# Mutating a helical minibinder against an HTH gntR-type domain-containing protein

The starting design is a 77-residue minibinder whose two helices, joined by a loop, lie along a helical stretch of an HTH gntR-type domain-containing protein.

Target sequence: MAEFTGRAKYLEIADDFKRRIRQGELEPGVKLPSETQLMNDHDVSRTVARQAISRLREDGYAISHQGKGSFVTLPEEPRQTKHSSEFEEIAGYLSDVRREVRRLAERMDQLEQLVRRQPQDG

Starting design: SLIDEVRELIRQFRRNARIAQELMRRLEALGERIDEAGESTEGQRRENAELRRQIAAVLARDERLVENAERLMAQVQ

Structure prediction before any mutation:
Amino acid sequence: MAEFTGRAKYLEIADDFKRRIRQGELEPGVKLPSETQLMNDHDVSRTVARQAISRLREDGYAISHQGKGSFVTLPEEPRQTKHSSEFEEIAGYLSDVRREVRRLAERMDQLEQLVRRQPQDG
Amino acid sequence: SLIDEVRELIRQFRRNARIAQELMRRLEALGERIDEAGESTEGQRRENAELRRQIAAVLARDERLVENAERLMAQVQ
């Protein structure tokens, strides 16, 4: 069956990278996989791969260097505590979920208005 | 179609709910690990409680949106 909307998939890919970055598996300054590598690794279109990288940049987990690719960064420097990175990882995922719920709620409002405006609807 | 769009919204809300529930489980496990190791601090307990509160709020909102989407589905069928 078609996954003809790639929106949820690019969020899953971005969330996976955020998790790896916060856990230290991907260190700041390391180059992220290219769009082609993401396409192959995750079996997704170039558009989905590009959206995943773009989401990482928007959320502060990546920066782009023209002609050189995208590189890992952190939105904030973690404090020196034993468990601060684990709390920040959870907070990061929560921030993404809140943003997505907000976006979907806005779409829901649009669809509700379309239903209310359907003329002569039983 | 409008039915397909509403169905997709329900799917995405439910996916977000599953993620939030997993975050809650991880936060609870983290809190238990910190407490058992005797490493719990006031700041960590406060951060844990605040994150739990925020996750609960997301779940409550998501659940209400799912209920609204299901009502909308009934209207368009």

All structures here are predicted, and every change in binding is a computational model's assessment of those structures, not a measurement.

The target offers a long, largely hydrophobic stripe running from Phe87 through Leu94, Val101 and Met108 to Val115. The binder's loop end gathers around target Phe87, the middles of its helices flank target Leu94, and its two termini lie near target Leu111 and Val115. Along the edge, binder Arg26 and Arg33 form salt bridges with target Glu89 and Glu86, respectively.

Each design carries one mutation and is compared with the parent sequence, meaning the best design so far.

## Design 1: L2G

Per the model, L2G probably lowers affinity for the target. Binder Leu2, at the start of helix 1, rests against target Leu111, whereas the glycine variant cannot be placed on the target with confidence. Glycine has no side chain to cover Leu111 and tends to loosen helices, so either effect could contribute. Leu2 is retained.

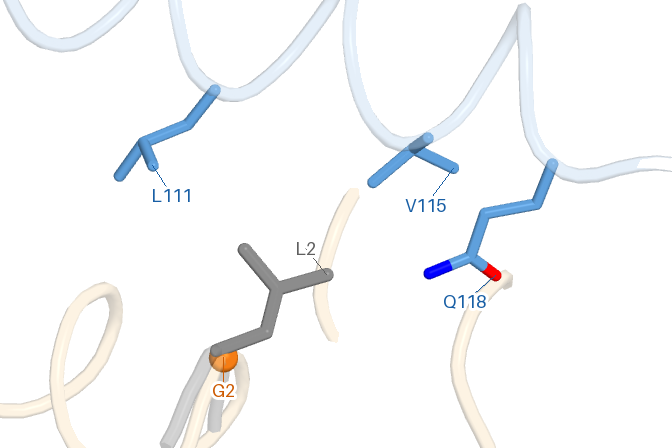
L2G near target Leu111, Val115 and Gln118, with the old side chain in gray, the new residue in orange and target residues in blue. Throughout, dashed lines are the polar contacts of just the one model drawn; some don't hold up in repeat predictions, and the text doesn't count them.

## Design 2: L23E

For L23E, the predicted effect on binding is about neutral. Binder Leu23, in helix 1, touches target Tyr93 and Leu94, and glutamate keeps only Tyr93. Elsewhere, binder Val58 picks up target Leu94 and binder Leu51 reaches target Phe87, while binder Glu39 loses its hydrogen bond to target His83. The added packing may offset the losses in this setting. The parent sequence stays as it is.

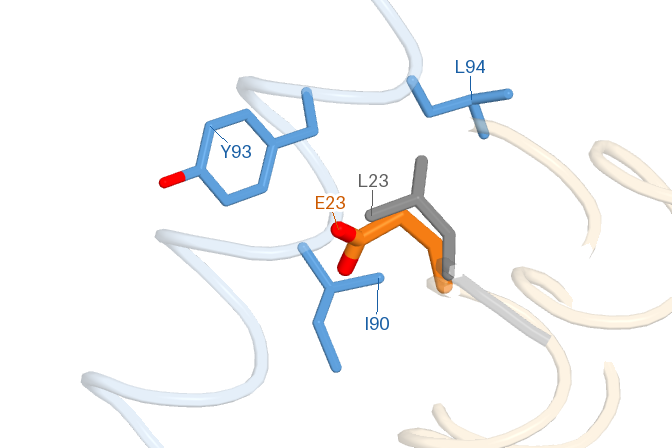
L23E beside target Ile90, Tyr93 and Leu94.

## Design 3: L72H

When binding is computed for L72H, the mutation hurts it. Binder Leu72, near the end of helix 2, nestles among target Met108, Leu111, Glu112 and Val115. With histidine, no reliable bound arrangement emerges. A flat, polar ring is probably a poor substitute for leucine on this mostly aliphatic surface, and the mutation is set aside.

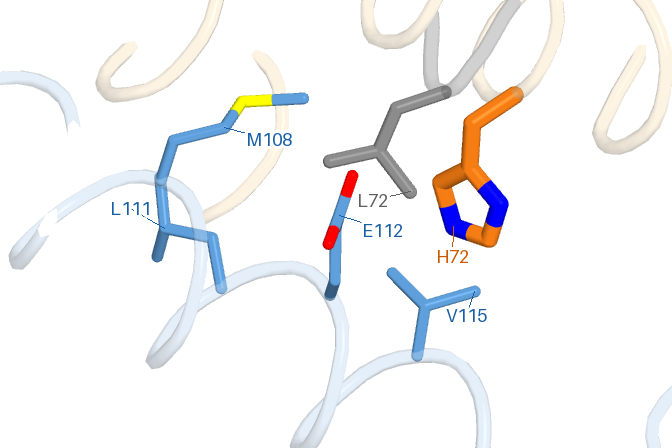
L72H among target Met108, Leu111, Glu112 and Val115.

## Design 4: E5N

With E5N, modelled target engagement is reduced relative to the parent sequence. Although charged at its tip, binder Glu5 in helix 1 lies against target Leu111. The variant's position on the target is uncertain. Asparagine is shorter and less inclined to form a helix, which may cost both reach and local stability. Glu5 stays.

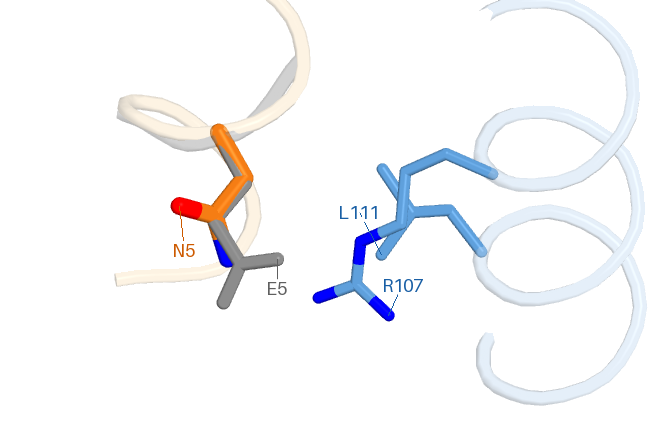
E5N next to target Arg107 and Leu111.

## Design 5: I55Q

The I55Q variant is predicted to bind less avidly than the parent sequence. Binder Ile55, in the middle of helix 2, meets target Leu94, but the model finds no dependable complex with glutamine there. A plausible reading is that a flexible chain ending in an amide fits this nonpolar spot less well than a compact, branched hydrocarbon. Isoleucine is kept.

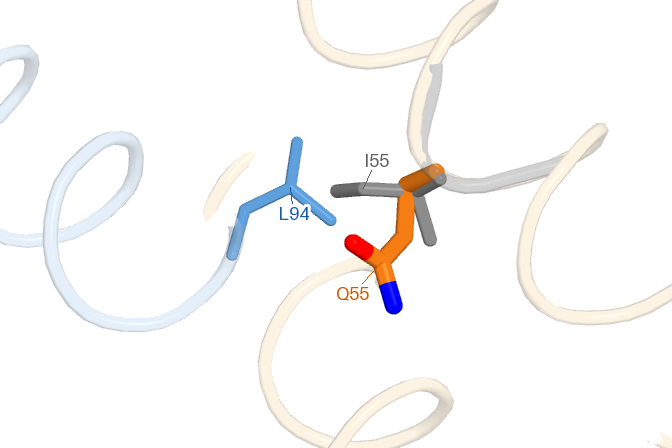
I55Q opposite target Leu94.

## Design 6: L72Y

Compared with the parent sequence, L72Y is predicted to reduce affinity. The fit of binder Leu72 against target Met108, Leu111, Glu112 and Val115 again gives way to an uncertain complex. Tyrosine and histidine both bring rigid rings with polar groups, so together they suggest a preference for an aliphatic side chain of moderate size. Leu72 remains.

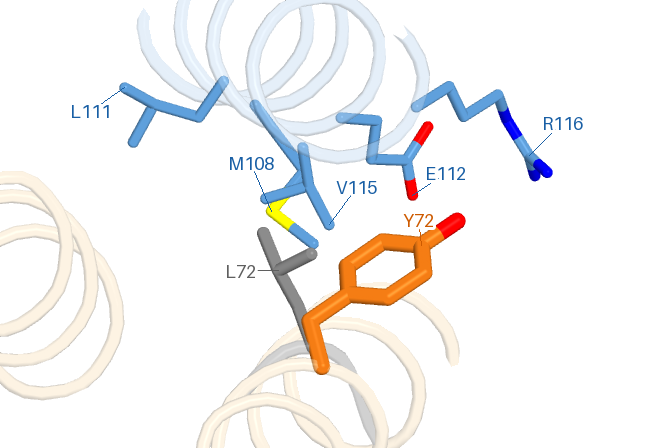
L72Y with target Met108, Leu111, Glu112, Val115 and Arg116.

## Design 7: L9D

According to the model, L9D probably weakens binding. Binder Leu9, in helix 1, sits between target Leu104, Arg107, Met108 and Leu111, and the aspartate variant has no well-defined placement. Despite the nearby arginine, burying a short, charged side chain among hydrophobic neighbors would be expected to sacrifice packing and strip water from the carboxylate. The mutation is dropped.

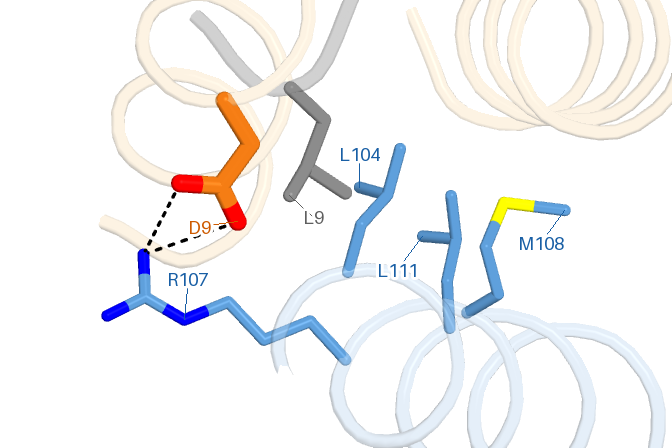
L9D amid target Leu104, Arg107, Met108 and Leu111.

## Design 8: N68R

For N68R, the predicted effect on binding is strongly favorable. Binder Asn68, in helix 2, only grazes target Met108 and Glu112. Arginine lies against Met108 and forms salt bridges with target Asp109 and Glu112. Its architecture appears to suit the site, with a long hydrocarbon stem for the methionine and a positive tip for the acidic pair.

Binder Phe13 and Leu65 also come into contact with target Met108, while binder Ala69 loses it. N68R is carried forward, and this design becomes the parent sequence.

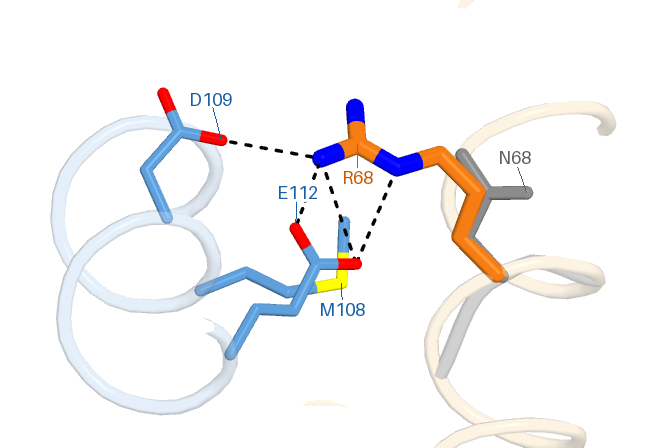
N68R beside target Met108, Asp109 and Glu112.

## Design 9: L9W

In the binding calculation, L9W does considerable harm. Leucine at binder position 9 fits among target Leu104, Arg107, Met108 and Leu111, whereas tryptophan leaves the model unable to settle on a complex. The indole is probably too bulky. Taken with L9D, this suggests that the site selects for size as well as hydrophobicity. Leu9 is retained.

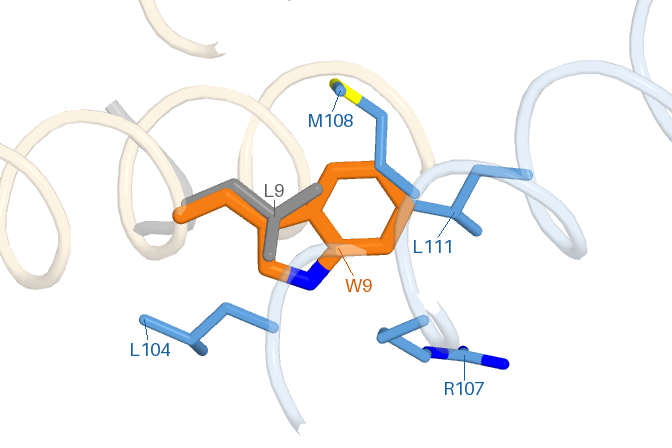
L9W among target Leu104, Arg107, Met108 and Leu111.

## Design 10: L23E with Arg68 present

With L23E, modelled engagement is now greatly reduced relative to the parent sequence. Here binder Leu23 contacts target Ile90, Tyr93 and Leu94, and glutamate again holds only Tyr93. Binder Gln12 gains a hydrogen bond to target Arg103, and binder Leu30 reaches target His83.

The same mutation was about neutral in the starting design. This time it also gives up Ile90, and no new contact with Leu94 appears, which may partly explain the difference. A substitution tolerated in one sequence can be costly in a close relative. Leu23 stays.

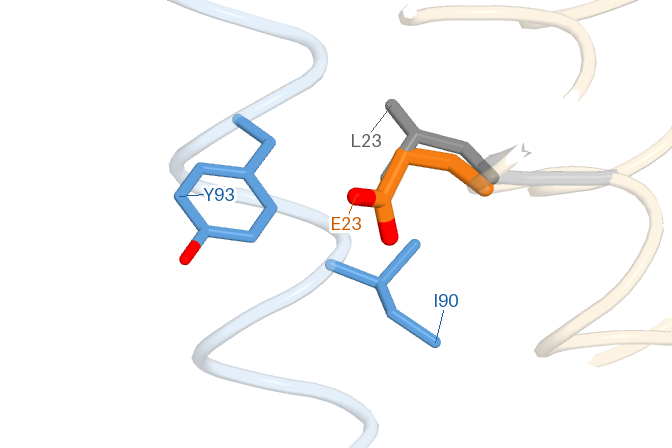
L23E near target Ile90 and Tyr93.

## Design 11: R68I

The R68I variant is expected to bind far less avidly than the parent sequence. Binder Arg68 engages target Met108, Asp109 and Glu112, but the isoleucine variant cannot be positioned reliably. Isoleucine is hydrophobic, shorter and unable to form salt bridges, so the result supports the inference that arginine's reach and charge matter. Arg68 is kept.

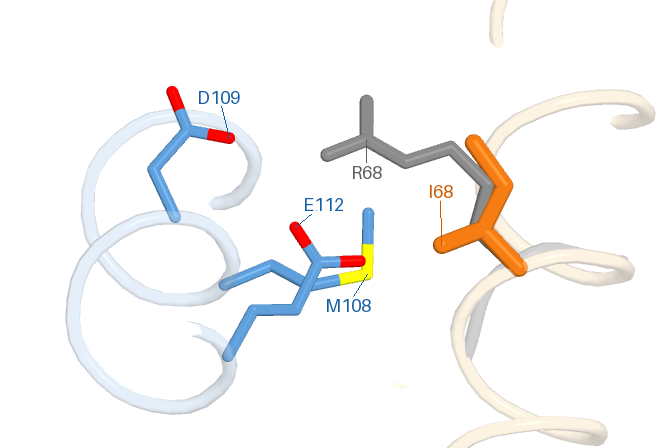
R68I with target Met108, Asp109 and Glu112.

## Design 12: I55M

Compared with the parent sequence, I55M is predicted to reduce affinity. Methionine at binder position 55 still touches target Leu94, but binder Leu23 no longer does. Binder Arg26 and Leu30 gain contacts with target Ile90 and His83, respectively. As with glutamine, a longer and more flexible chain may fit around Leu94 less neatly than isoleucine, which remains in place.

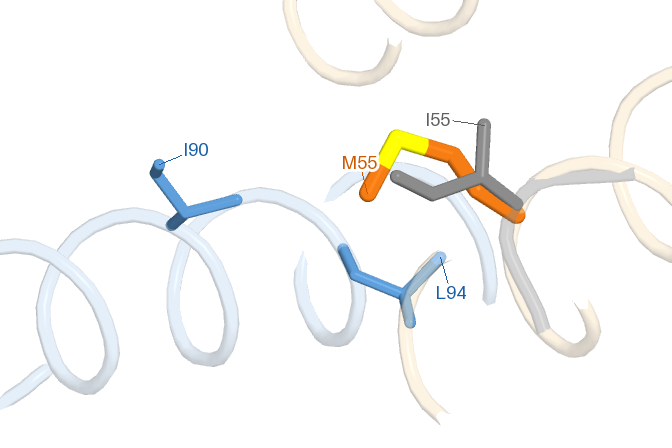
I55M next to target Ile90 and Leu94.

## Design 13: Q44R

Per the model, Q44R probably lowers affinity by a large margin. Binder Gln44, early in helix 2, leans on target Phe87. Arginine keeps that contact and adds target His83, while binder Gln12 gains a hydrogen bond to target Arg103. These contacts do not explain the loss. Repulsion from target Arg79 and Lys82 is one possibility. The mutation is not adopted.

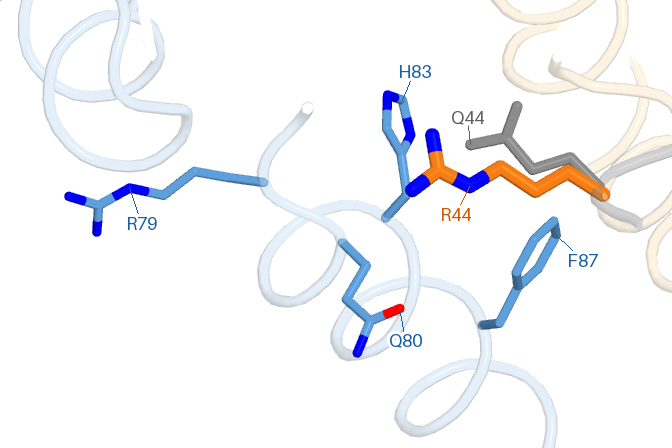
Q44R near target Arg79, Gln80, His83 and Phe87.

## Design 14: V58Q

For V58Q, the computed effect on binding is favorable. Binder Val58, midway along helix 2, touches target Leu94 and Arg98. Glutamine keeps both and extends to target Val97. Its extra length may let it cover more of the stripe while the amide stays near solvent.

Elsewhere, binder Phe13, Asn16 and Glu39 gain packing against target Val101, Glu100 and Lys82, respectively. Binder Leu65 releases target Ala105 and Met108, and binder Leu72 releases target Leu111, so the effect may not be purely local. V58Q joins N68R in the parent sequence.

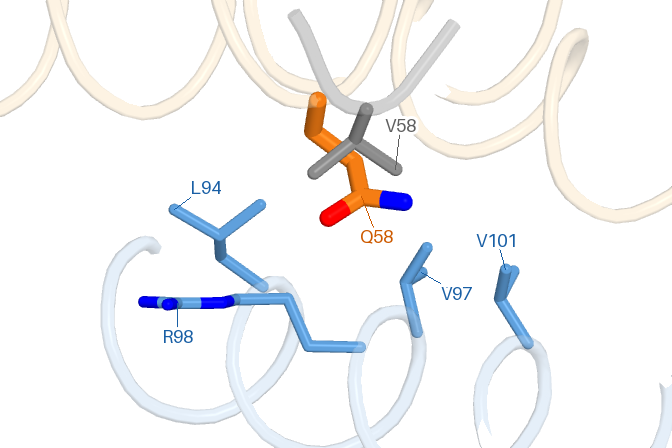
V58Q among target Leu94, Val97, Arg98 and Val101.

## Design 15: L2I

When evaluated in the model, L2I neither helps nor hurts binding appreciably. Binder Leu2 contacts target Leu111, whereas isoleucine contacts target Val115. Binder Val76 also reaches Val115, but binder Glu39 loses its packing and salt bridge with target Lys82. One hydrophobic contact seems to stand in for another, an option glycine lacks. The parent sequence keeps Leu2.

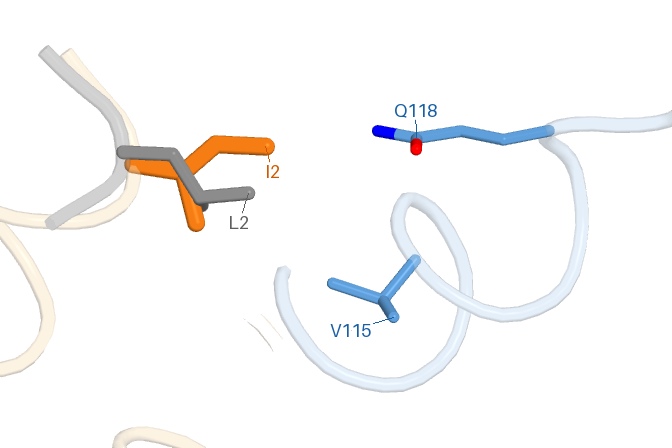
L2I beside target Val115 and Gln118.

## Design 16: D62L

With D62L, predicted engagement is comparable to that of the parent sequence. Binder Asp62, in helix 2, scarcely reaches target Val101, while leucine settles against it. Binder Arg61 also gains Val101, and binder Leu65 regains target Met108. However, binder Phe13, Asn16 and Leu51 lose target Val101, Glu100 and Phe87, respectively. The gains and losses appear to cancel, and Asp62 stays.

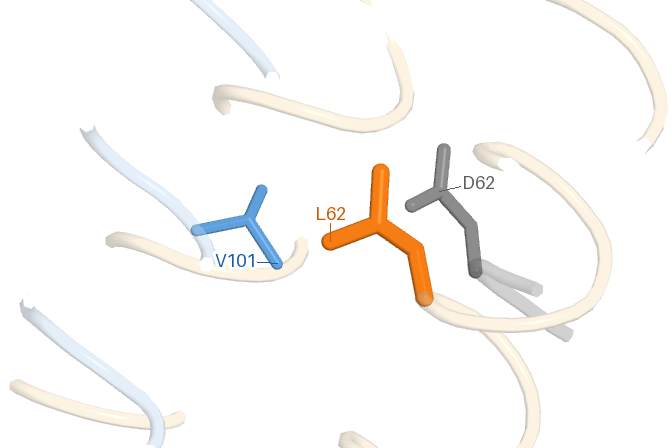
D62L opposite target Val101.

## Design 17: G43A

The G43A variant is expected to bind about as well as the parent sequence. Neither glycine nor alanine at binder position 43, early in helix 2, makes a persistent contact with the target. Alanine generally stabilizes helices, but no benefit is evident here, and the mutation is not carried forward.

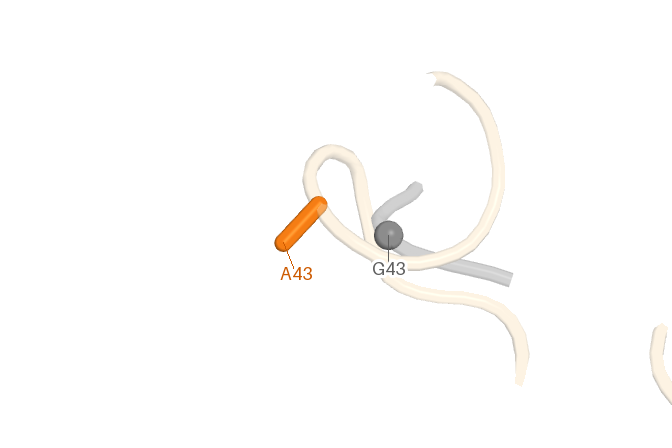
G43A, with no target residue close enough to be drawn.

## The design carrying N68R and V58Q

The best design of the series combines N68R and V58Q. Its interface is modelled with confidence, and its predicted binding is far better than that of the starting design.

Final sequence: SLIDEVRELIRQFRRNARIAQELMRRLEALGERIDEAGESTEGQRRENAELRRQIAAQLARDERLVERAERLMAQVQ

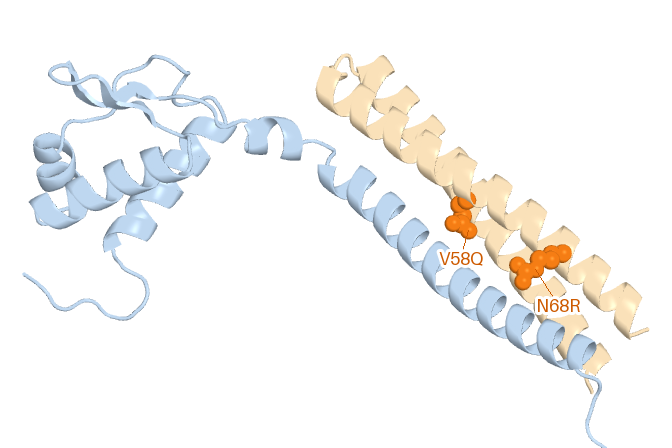
The whole final complex, with the target in pale blue, the binder in pale orange and the side chains introduced by N68R and V58Q as orange spheres.

## What this target wants from a binder

The predictions favor a binder that covers the target's hydrophobic stripe with closely fitting aliphatic side chains: leucine at binder positions 9, 23 and 72, isoleucine at 55, and either at 2. Binder Phe13, Leu27, Leu30, Ile34 and Leu51 also line the modelled interface, although no mutation tests them.

Beside the stripe, the predictions favor long polar side chains that can also pack. The clearest case is arginine at binder position 68, which lies over target Met108 and pairs with target Asp109 and Glu112. On the binder, glutamine is also preferred to valine at 58, and glutamate to asparagine at 5.

The substitutions to avoid in the binder are glycine at 2, aspartate or tryptophan at 9, arginine at 44, glutamine or methionine at 55, isoleucine at 68, polar rings at 72 and, once Arg68 is present, glutamate at 23. An extra contact alone does not ensure better predicted binding, as Q44R and D62L show, so each side chain has to be judged with the whole interface in view.